User: The target is the preprotein translocase subunit SecB from Morganellaceae.

Target sequence: MTKSLIDTAKKKLNLVNVVMKNGSFAINSDLKATFIEEEFGDGRNTETQTMCGVIQAYPLIAKDESQYAYIFEFEAAVRILSKDDEDNEIIIFMINGLFEVSYNSKEKLREEELKAFANAQVAFDAWPYWRSFVHESCSKMGTPRLRIGGYIPNSN

Starting minibinder: DFEFEDEGLEIERRFEGRDEESLLRFVEEESDRFLDDFTELKEFEVEESDGNVEITLTLERRRR

Predicted structure:
């Protein structure tokens, strides 16, 4: 059912653009960036946490009803945690991105089609841009590289 | 020229990590940022598998 809805939506929608509207990265201000690789680079006692999802959608209709625009805001984050000498959890660094993913269509999507598309294809289309930003951010911070795998959609 | 077509939309946000308690803190921090009068939490799911924890929030969001 959900895969059929996604396939139908994909036939109607054409990806127009992916724009990063906001991007940030930060190293924990209590750490010395120069020593992060020495202290945490072997990966021991580190954990990666991620977050992603569409946070807003804007279905738009041309006034003459000749076309439709579907604009989504997709957000992703990754943060790396470790333990200090007293076994307390600390964040070593984090990266956040907010992307606008825009589509047009000559046909109006049904509500269930839009829902299915928003929770699957939007992330997939934004994902290469997110992976690129993560890679670039790690390079600028001088931290170990994070490998963000390909997007794996949630189960049906 | 476009006009908004404002219907509520169910969206999903996914969190992943290893330690459930730590991941729940992450969820709480982000929730303070995105839950408001126009956003309703509909469902909250936790899955644990093979040392990985996945938390999925299902939200309904309306245009302001």
């Amino acid at each position: 059912m959900t895969k059929s809805l996604i396939d139908t939506a994909k036939k109607k929608l054409n990806l127009v653009n992916v724009v990063m509207k906001n991007g940030s990265f930060a190293i924990n201000s209590d750490l010395k960036a120069t020593f992060i690789e020495e202290e945490f680079g072997d990966g021991r006692n580190t954990e990666t946490q991620t977050m992603c999802g569409v946070i807003q959608a804007y279905p738009l209709i041309a006034k003459d009803e000749s076309q439709y625009a579907y604009i989504f805001e997709f957000e992703a984050a990754v943060r790396i945690l470790s333990k200090d000498d007293e076994d307390n959890e600390i964040i070593i660094f984090m990266i956040n991105g907010l992307f606008e993913v825009s589509y047009n269509s000559k046909e109006k999507l049904r509500e269930e089609e839009l829902k299915a598309f928003a929770n699957a294809q939007v992330a997939f289309d934004a994902w290469p841009y997110w992976r690129s930003f993560v890679h670039e951010s790690c390079s600028k911070m001088g931290t170990p590289r994070l490998r963000i795998g390909g997007y794996i959609p949630n189960s049906n | 020229d476009f006009e908004f077509e404002d219907e509520g939309l169910e969206i999903e946000r996914r969190f992943e990590g290893r330690d459930e308690e730590s991941l729940l803190r992450f969820v709480e921090e982000e929730s303070d940022r995105f839950l408001d009068d126009f956003t309703e939490l509909k469902e909250f799911e936790v899955e644990e598998s093979d040392g990985n924890v996945e938390i999925t929030l299902t939200l309904e969001r309306r245009r302001r």

All structures and changes in binding discussed here are predictions rather than measurements. With the starting binder as the reference, what does F2Y/F15D/R18Y/F26M do?

Advisor: Predicted affinity is far lower, so the reference stays. In the reference, binder Phe2 lies against the target around Leu60 and Ala69, Phe15 and Phe26 cover target Met51, and Arg18 meets target Glu47. The mutant cannot be placed reliably, so its contacts are unknown. A charged Asp15 beside the nonpolar Met51 is a plausible cause, though no mutation is isolated.

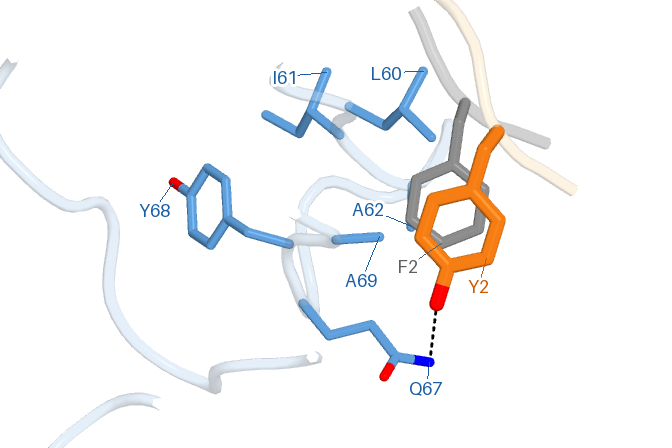
F2Y near target Leu60, Ile61 and Gln67, with the old side chain gray, the new one orange and target residues blue. Throughout, dashed lines are the polar contacts of just the one model drawn; a bond that most other predictions lack is treated as absent in the text.

User: What about I11L/R13V, in the binder's second strand?

Advisor: This step is computed to be favorable and becomes the reference. Leu11 keeps isoleucine's contacts with target Val54 and Ile55 and adds Gln56. Position 13 trades a salt bridge to target Glu75 for packing against Met51 and Gly53. Binder Phe34 also reaches target Ile55. This largely nonpolar target strand probably suits a compact hydrophobic neighbor better than arginine, although either mutation could be responsible.

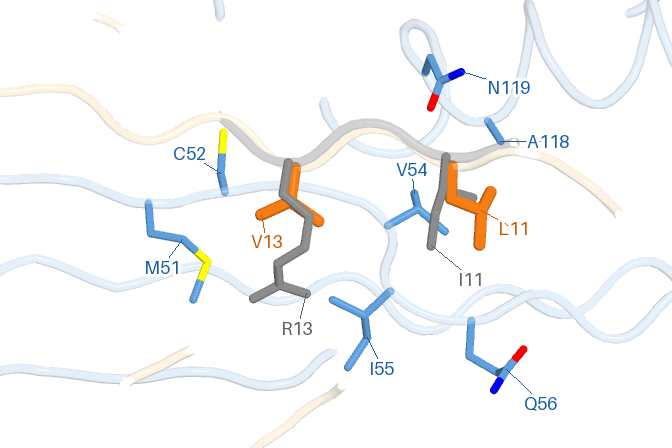
I11L/R13V beside target Met51, Val54, Ile55 and Gln56.

User: How does L11Y/F34M compare with that?

Advisor: Predicted affinity is about the same, and neither mutation is kept. Tyr11 retains leucine's contacts, reaches target Ala57 and hydrogen bonds to Gln56. In the binder's helix, Met34 touches target Met51 as well as Ile55. Losses elsewhere, including binder Leu59 leaving Ile55, may offset these additions.

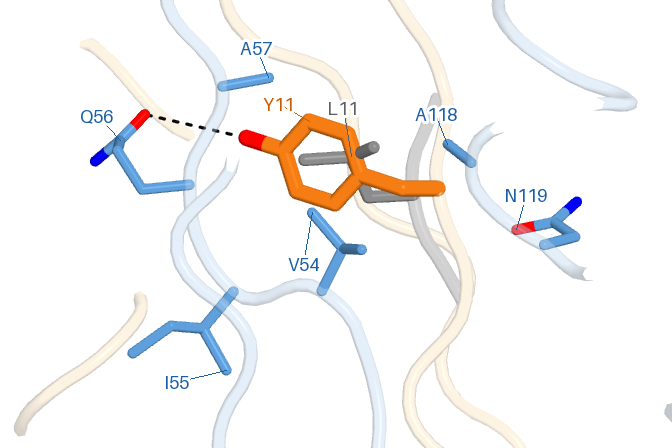
L11Y with target Val54, Ile55, Gln56 and Ala57.

User: And D1Q/L9D/E10L/L11E?

Advisor: This is expected to be a weaker binder and is set aside. Binder Leu9 rests on Leu114 and Lys115 of a target helix, whereas Asp9 loses that packing and sits near the like-charged Glu111. Glu11 retains only target Val54, Leu10 gives up the salt bridge to Lys115, and Gln1 preserves the backbone bond to target Lys63. Replacing hydrophobic side chains with acids at 9 and 11 is the likeliest cost.

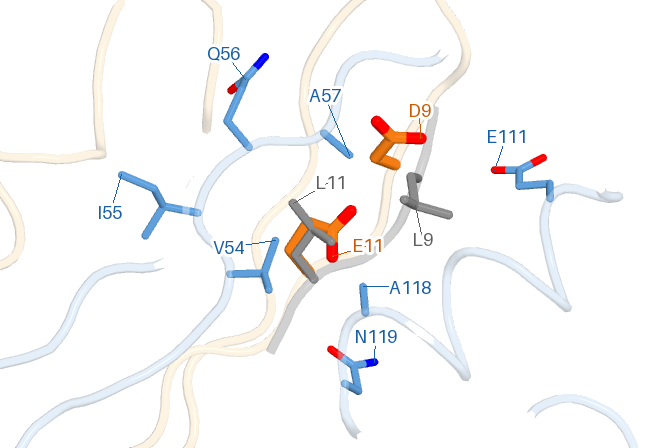
L9D/L11E near target Val54, Ile55, Ala57 and Glu111.

User: What happens with R14N/S22V/F26Y/L59N?

Advisor: Predicted affinity is lower, so the reference holds. Asn14 still pairs with the backbone of target Cys52 but lacks arginine's hydrogen bonds to Ile152 and Asn154. Val22 loses serine's bonds to target Gln49 and Glu89, Tyr26 no longer touches target Thr50, and Asn59 leaves target Ile55. A polar residue at 59 may suit that hydrophobic neighborhood poorly, but the individual effects cannot be separated.

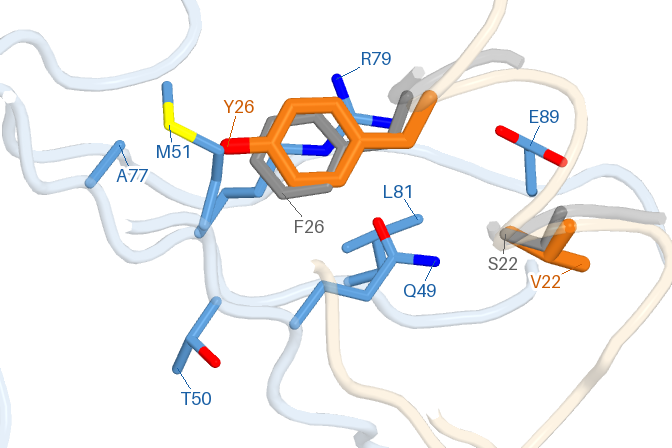
S22V/F26Y facing target Gln49, Met51, Arg79 and Glu89.

User: How does F2Y/F4E/R14N/E16H fare?

Advisor: It is computed to be roughly neutral and is not adopted. Tyr2 adds a hydrogen bond to target Gln67, while Glu4 keeps target Leu60 but loses the ring's contacts with Tyr58 and Pro59. Asn14 again sheds arginine's side-chain bonds, suggesting they are dispensable. Both Asn14 and His16 maintain backbone pairing with the target strand, which many side chains can support.

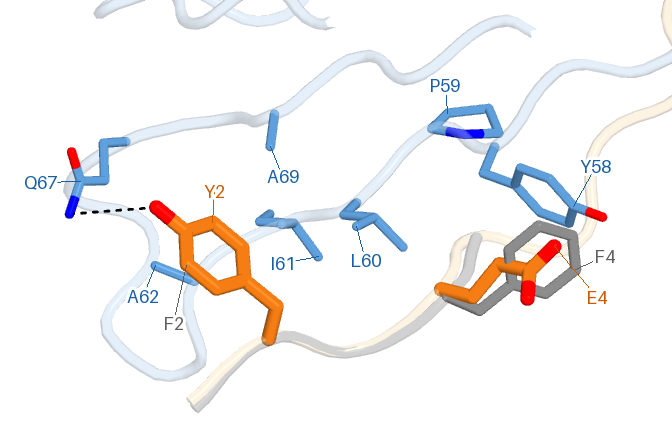
F2Y/F4E alongside target Tyr58, Pro59, Leu60 and Gln67.

User: What does F4P/V13I/E16K/E28D give?

Advisor: Predicted affinity hardly moves, leaving the reference in place. Pro4 only grazes target Pro59 and Leu60, where phenylalanine lies snugly. Ile13 stays on target Met51 and exchanges Gly53 for Ile55, consistent with this site accepting branched hydrophobic residues. Lys16 keeps the backbone bond to target Thr50, and neither acid at 28 engages the target steadily.

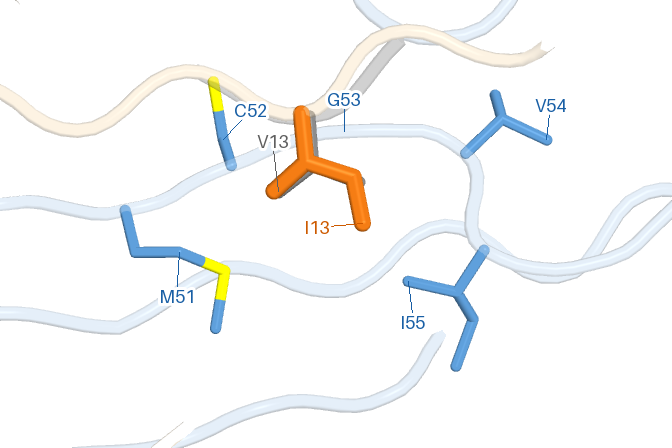
V13I next to target Met51, Gly53 and Ile55.

User: And R14W/L23T/R33H/L59F?

Advisor: The expected binding is similar, so these are dropped. Trp14 retains just the backbone bond to target Cys52, and Thr23 nearly loses leucine's contact with target Gln49. His33 hydrogen bonds to target Glu75 in place of a salt bridge. Phe59 stays against target Ile55, so this substitution preserves the hydrophobic contact that asparagine gives up.

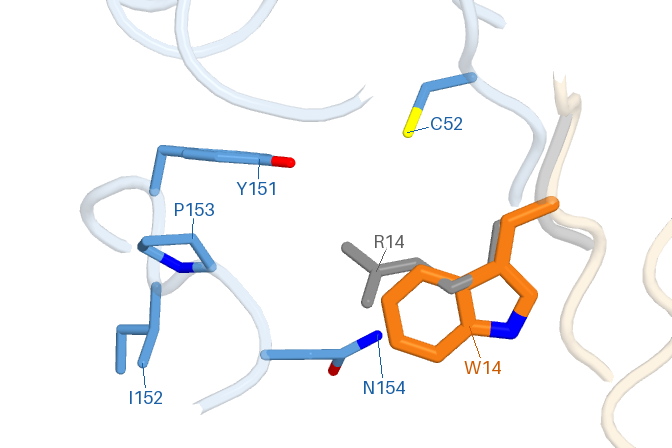
R14W with target Cys52, Ile152 and Asn154.

User: What is the effect of E10K/E29Q?

Advisor: There is no appreciable change in predicted affinity, and the reference remains. Lys10 still lies against target Lys115 without glutamate's salt bridge, and Gln29 turns the bridge to target Arg79 into a hydrogen bond. These charge pairs seem to contribute little, perhaps because water competes for them.

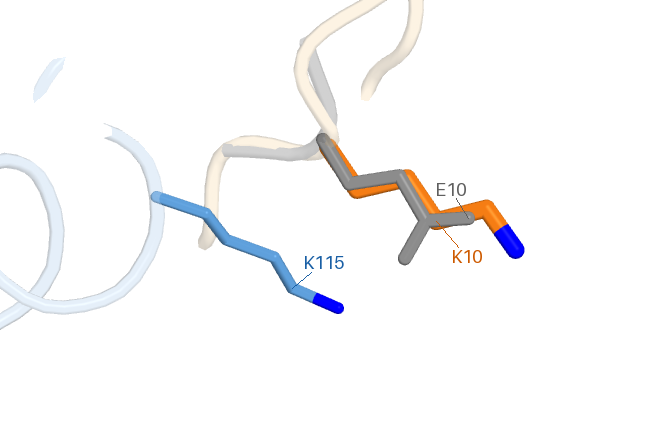
E10K beside target Lys115.

User: How about F2Y/E5M/E30Q/T39I?

Advisor: This is expected to be a stronger binder, and all the mutations pass into the new reference. In a binder loop, Met5 gives up glutamate's salt bridge to target Lys108 but keeps the backbone bond to Pro59 and settles among Pro59, Leu60, Ile61, Tyr68, Tyr70 and Lys108. Gln30 removes a negative charge near target Glu75, retaining the bond to Asn96 while leaving Met51. Tyr2 adds a hydrogen bond to target Gln67, and Ile39 replaces a hydrogen bond to target Gln56 with packing. Filling a hydrophobic patch and easing repulsion are reasonable explanations, but no mutation can be credited alone.

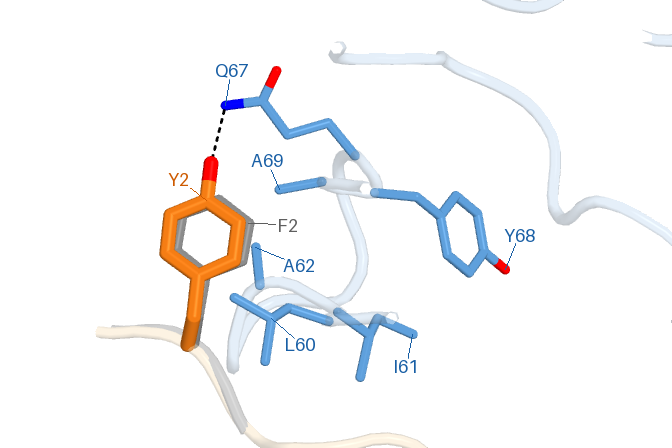
F2Y among target Leu60, Ile61, Ala62, Gln67 and Ala69.

User: From there, what does E12N/F26W do?

Advisor: Predicted affinity stays level, so the pair is not kept. Asn12 holds target Asn119 but lacks glutamate's bond to Asn154. Trp26 covers the same target surface as phenylalanine and extends to Ala77, while binder Glu29 loses its salt bridge to target Arg79. The bigger ring may simply trade one contact for another.

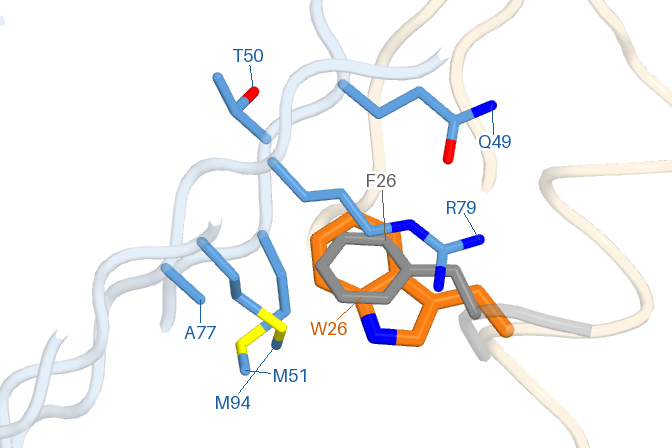
F26W over target Gln49, Met51, Ala77 and Arg79.

User: And E7A/S22A?

Advisor: The step is computed to be about neutral, and the reference is unchanged. Binder Glu7 touches target Pro59 and sits between an attractive Lys108 and a repulsive Glu111, while Ala7 merely brushes Glu111. Losing both charge effects may even out. Ala22 replaces serine's bonds to target Gln49 and Glu89 with a backbone hydrogen bond to Arg79, so the hydroxyl appears unnecessary.

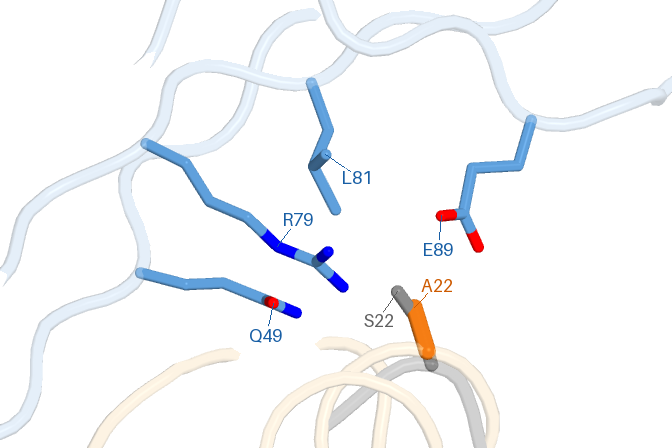
S22A near target Gln49, Arg79 and Glu89.

User: What comes of E16H/F26W?

Advisor: It is expected to bind about as well as the reference, which stays. His16 pairs with the backbone of target Thr50 just as glutamate does. Trp26 again gains target Ala77, but the binder's Glu29, Val13 and Ile39 lose interactions with target Arg79, Gly53 and Gln56, respectively.

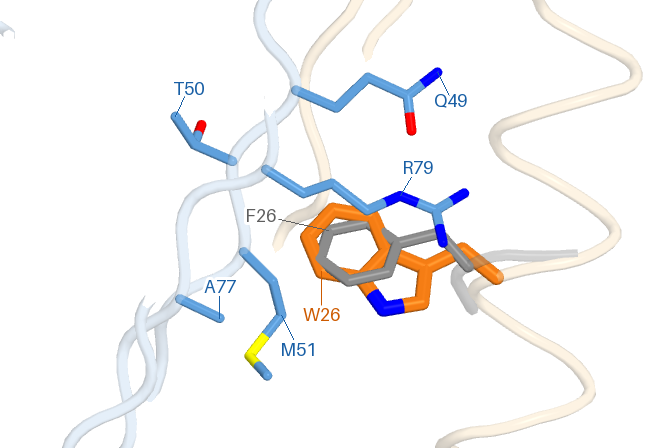
F26W against target Thr50, Met51, Ala77 and Arg79.

User: How does D1N/F4E/F26W/R62K turn out?

Advisor: Predicted affinity is much the same, and nothing carries forward. Asn1 keeps the backbone bond to target Lys63, and position 62 has no lasting contact either way. Glu4 loses target Tyr58 and Pro59, while Trp26 adds target Ala77 and Met94. Since tryptophan brings no evident gain in its other combinations, the ring at position 4 probably matters less than its contacts suggest.

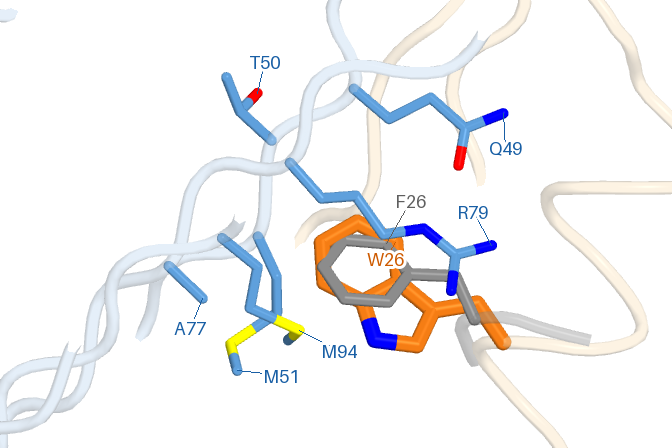
F26W with target Met51, Ala77, Arg79 and Met94.

User: What about E7V/L9F?

Advisor: This is computed to be neither favorable nor unfavorable, so the reference stands. Val7 stays on target Pro59 without glutamate's charge interactions. Phe9 retains leucine's contacts with target Ala57 and Leu114 and adds Pro59. The site seems to accommodate a larger hydrophobic residue without rewarding it.

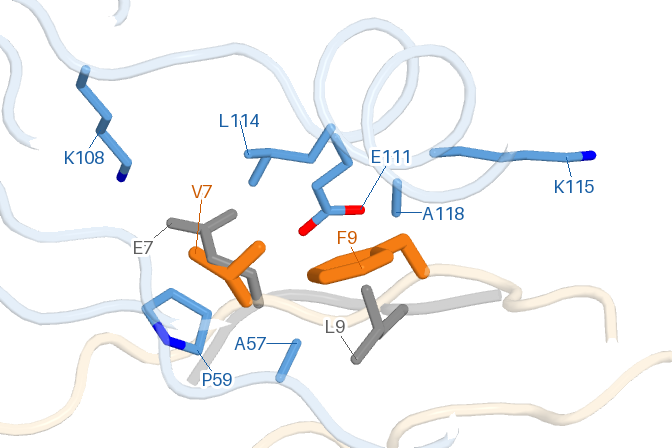
E7V/L9F near target Ala57, Pro59, Glu111 and Leu114.

User: And E7V/R61K?

Advisor: Predicted affinity is essentially unchanged, and the pair is left out. Lys61 reproduces arginine's hydrogen bonds to target Gln56 and the Ala57 backbone, suggesting that either long, basic side chain serves. Val7 again keeps only target Pro59. A few nearby contacts disappear, including binder Leu9 with Ala57, at no clear net cost.

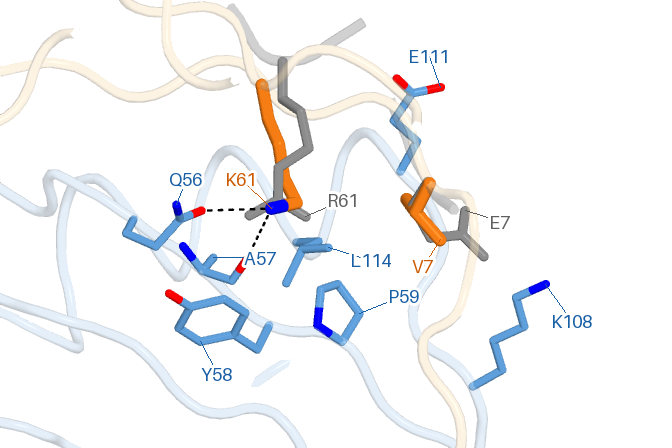
E7V/R61K with target Gln56, Ala57, Pro59 and Glu111.

User: What does M5Y/V13E/S22P/R63H do?

Advisor: It is computed to be strongly unfavorable and is discarded. No dependable bound structure emerges, so any explanation rests on the old contacts. Glu13 would put a charge where valine meets target Met51 and Gly53, and Tyr5 may not fit where flexible methionine does. Pro22 could distort the binder's helix near target Gln49, and His63 would probably lose arginine's salt bridge to target Glu111. Which matters most is unresolved.

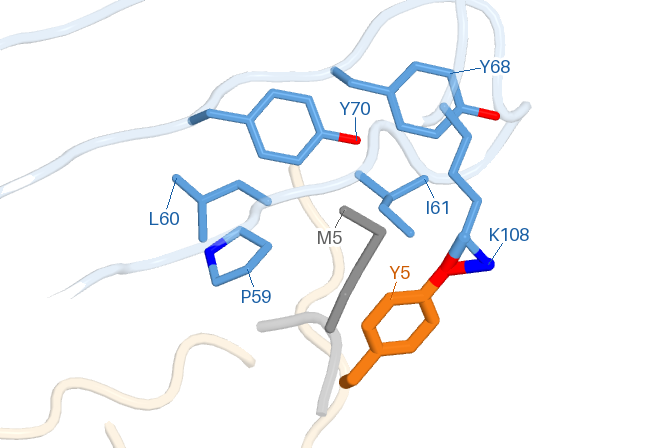
M5Y amid target Pro59, Ile61, Tyr68, Tyr70 and Lys108.

User: How does E10Q/F26M/E29D/E54L compare?

Advisor: Expected binding is comparable, so the reference is retained. Gln10 hydrogen bonds to target Lys115 instead of forming a salt bridge, and Asp29 preserves the bridge to target Arg79. Met26 covers phenylalanine's surface plus target Ala77, implying that an aromatic ring is optional. Binder Leu54 loses only a marginal contact with target Asn154.

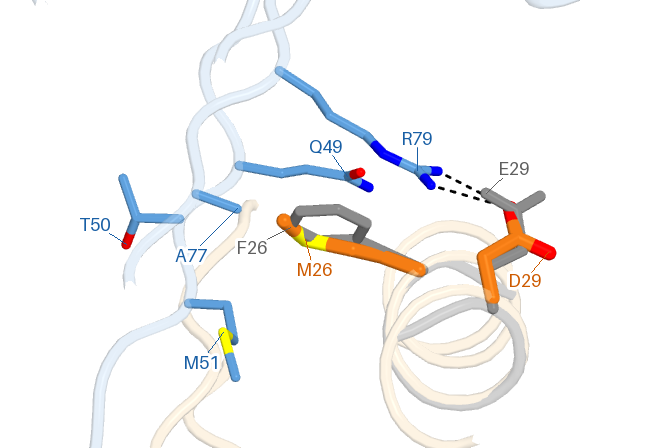
F26M/E29D facing target Gln49, Met51, Ala77 and Arg79.

User: Which design is best overall, and what does this target want from a binder?

Advisor: The best combines I11L/R13V with F2Y/E5M/E30Q/T39I. Its predicted affinity is higher than that of the starting design, and its interface is modelled with confidence.

Final sequence: DYEFMDEGLELEVRFEGRDEESLLRFVEEQSDRFLDDFIELKEFEVEESDGNVEITLTLERRRR

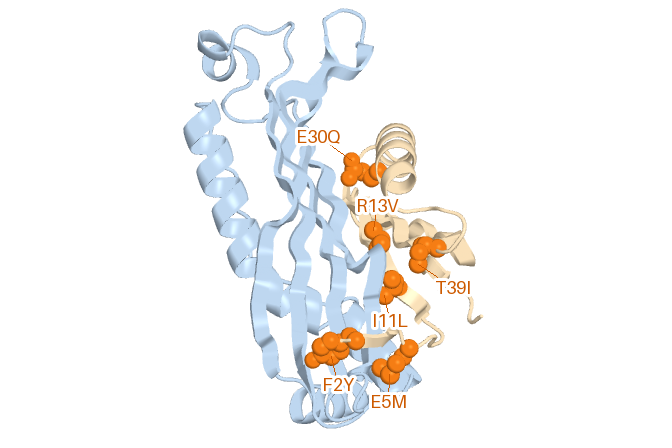
The final complex, with the target pale blue, the binder pale orange and side chains that differ from the start as orange spheres.

The predictions favor backbone pairing with the target's strands, supported by hydrophobic side chains. Binder positions 1, 3 and 5 pair with target Lys63, Ile61 and Pro59, while 14 and 16 pair with Cys52 and Thr50 and accept varied side chains.

On the binder, the favored pattern is methionine at 5 toward target Tyr68 and Tyr70, leucine or phenylalanine at 9 against target Leu114, leucine or tyrosine at 11 over target Val54 and Ile55, and valine or isoleucine at 13 on target Met51. Binder Phe15 and large nonpolar residues at 26, 34 and 59 complete the cover of Met51 and Ile55. Binder Tyr2, Ile39 and a neutral Gln30 near target Glu75 also belong to the best design, though all these preferences are inferred from grouped mutations.

Extra bulk at 9, 11 or 26 brings no predicted gain, and the salt bridges from 7, 10 and 29 appear replaceable. The main things to avoid are acids at 9, 11, 13 or 15 and, more tentatively, asparagine at 59, tyrosine at 5 and proline at 22, each of which appears only in a combination predicted to bind more weakly.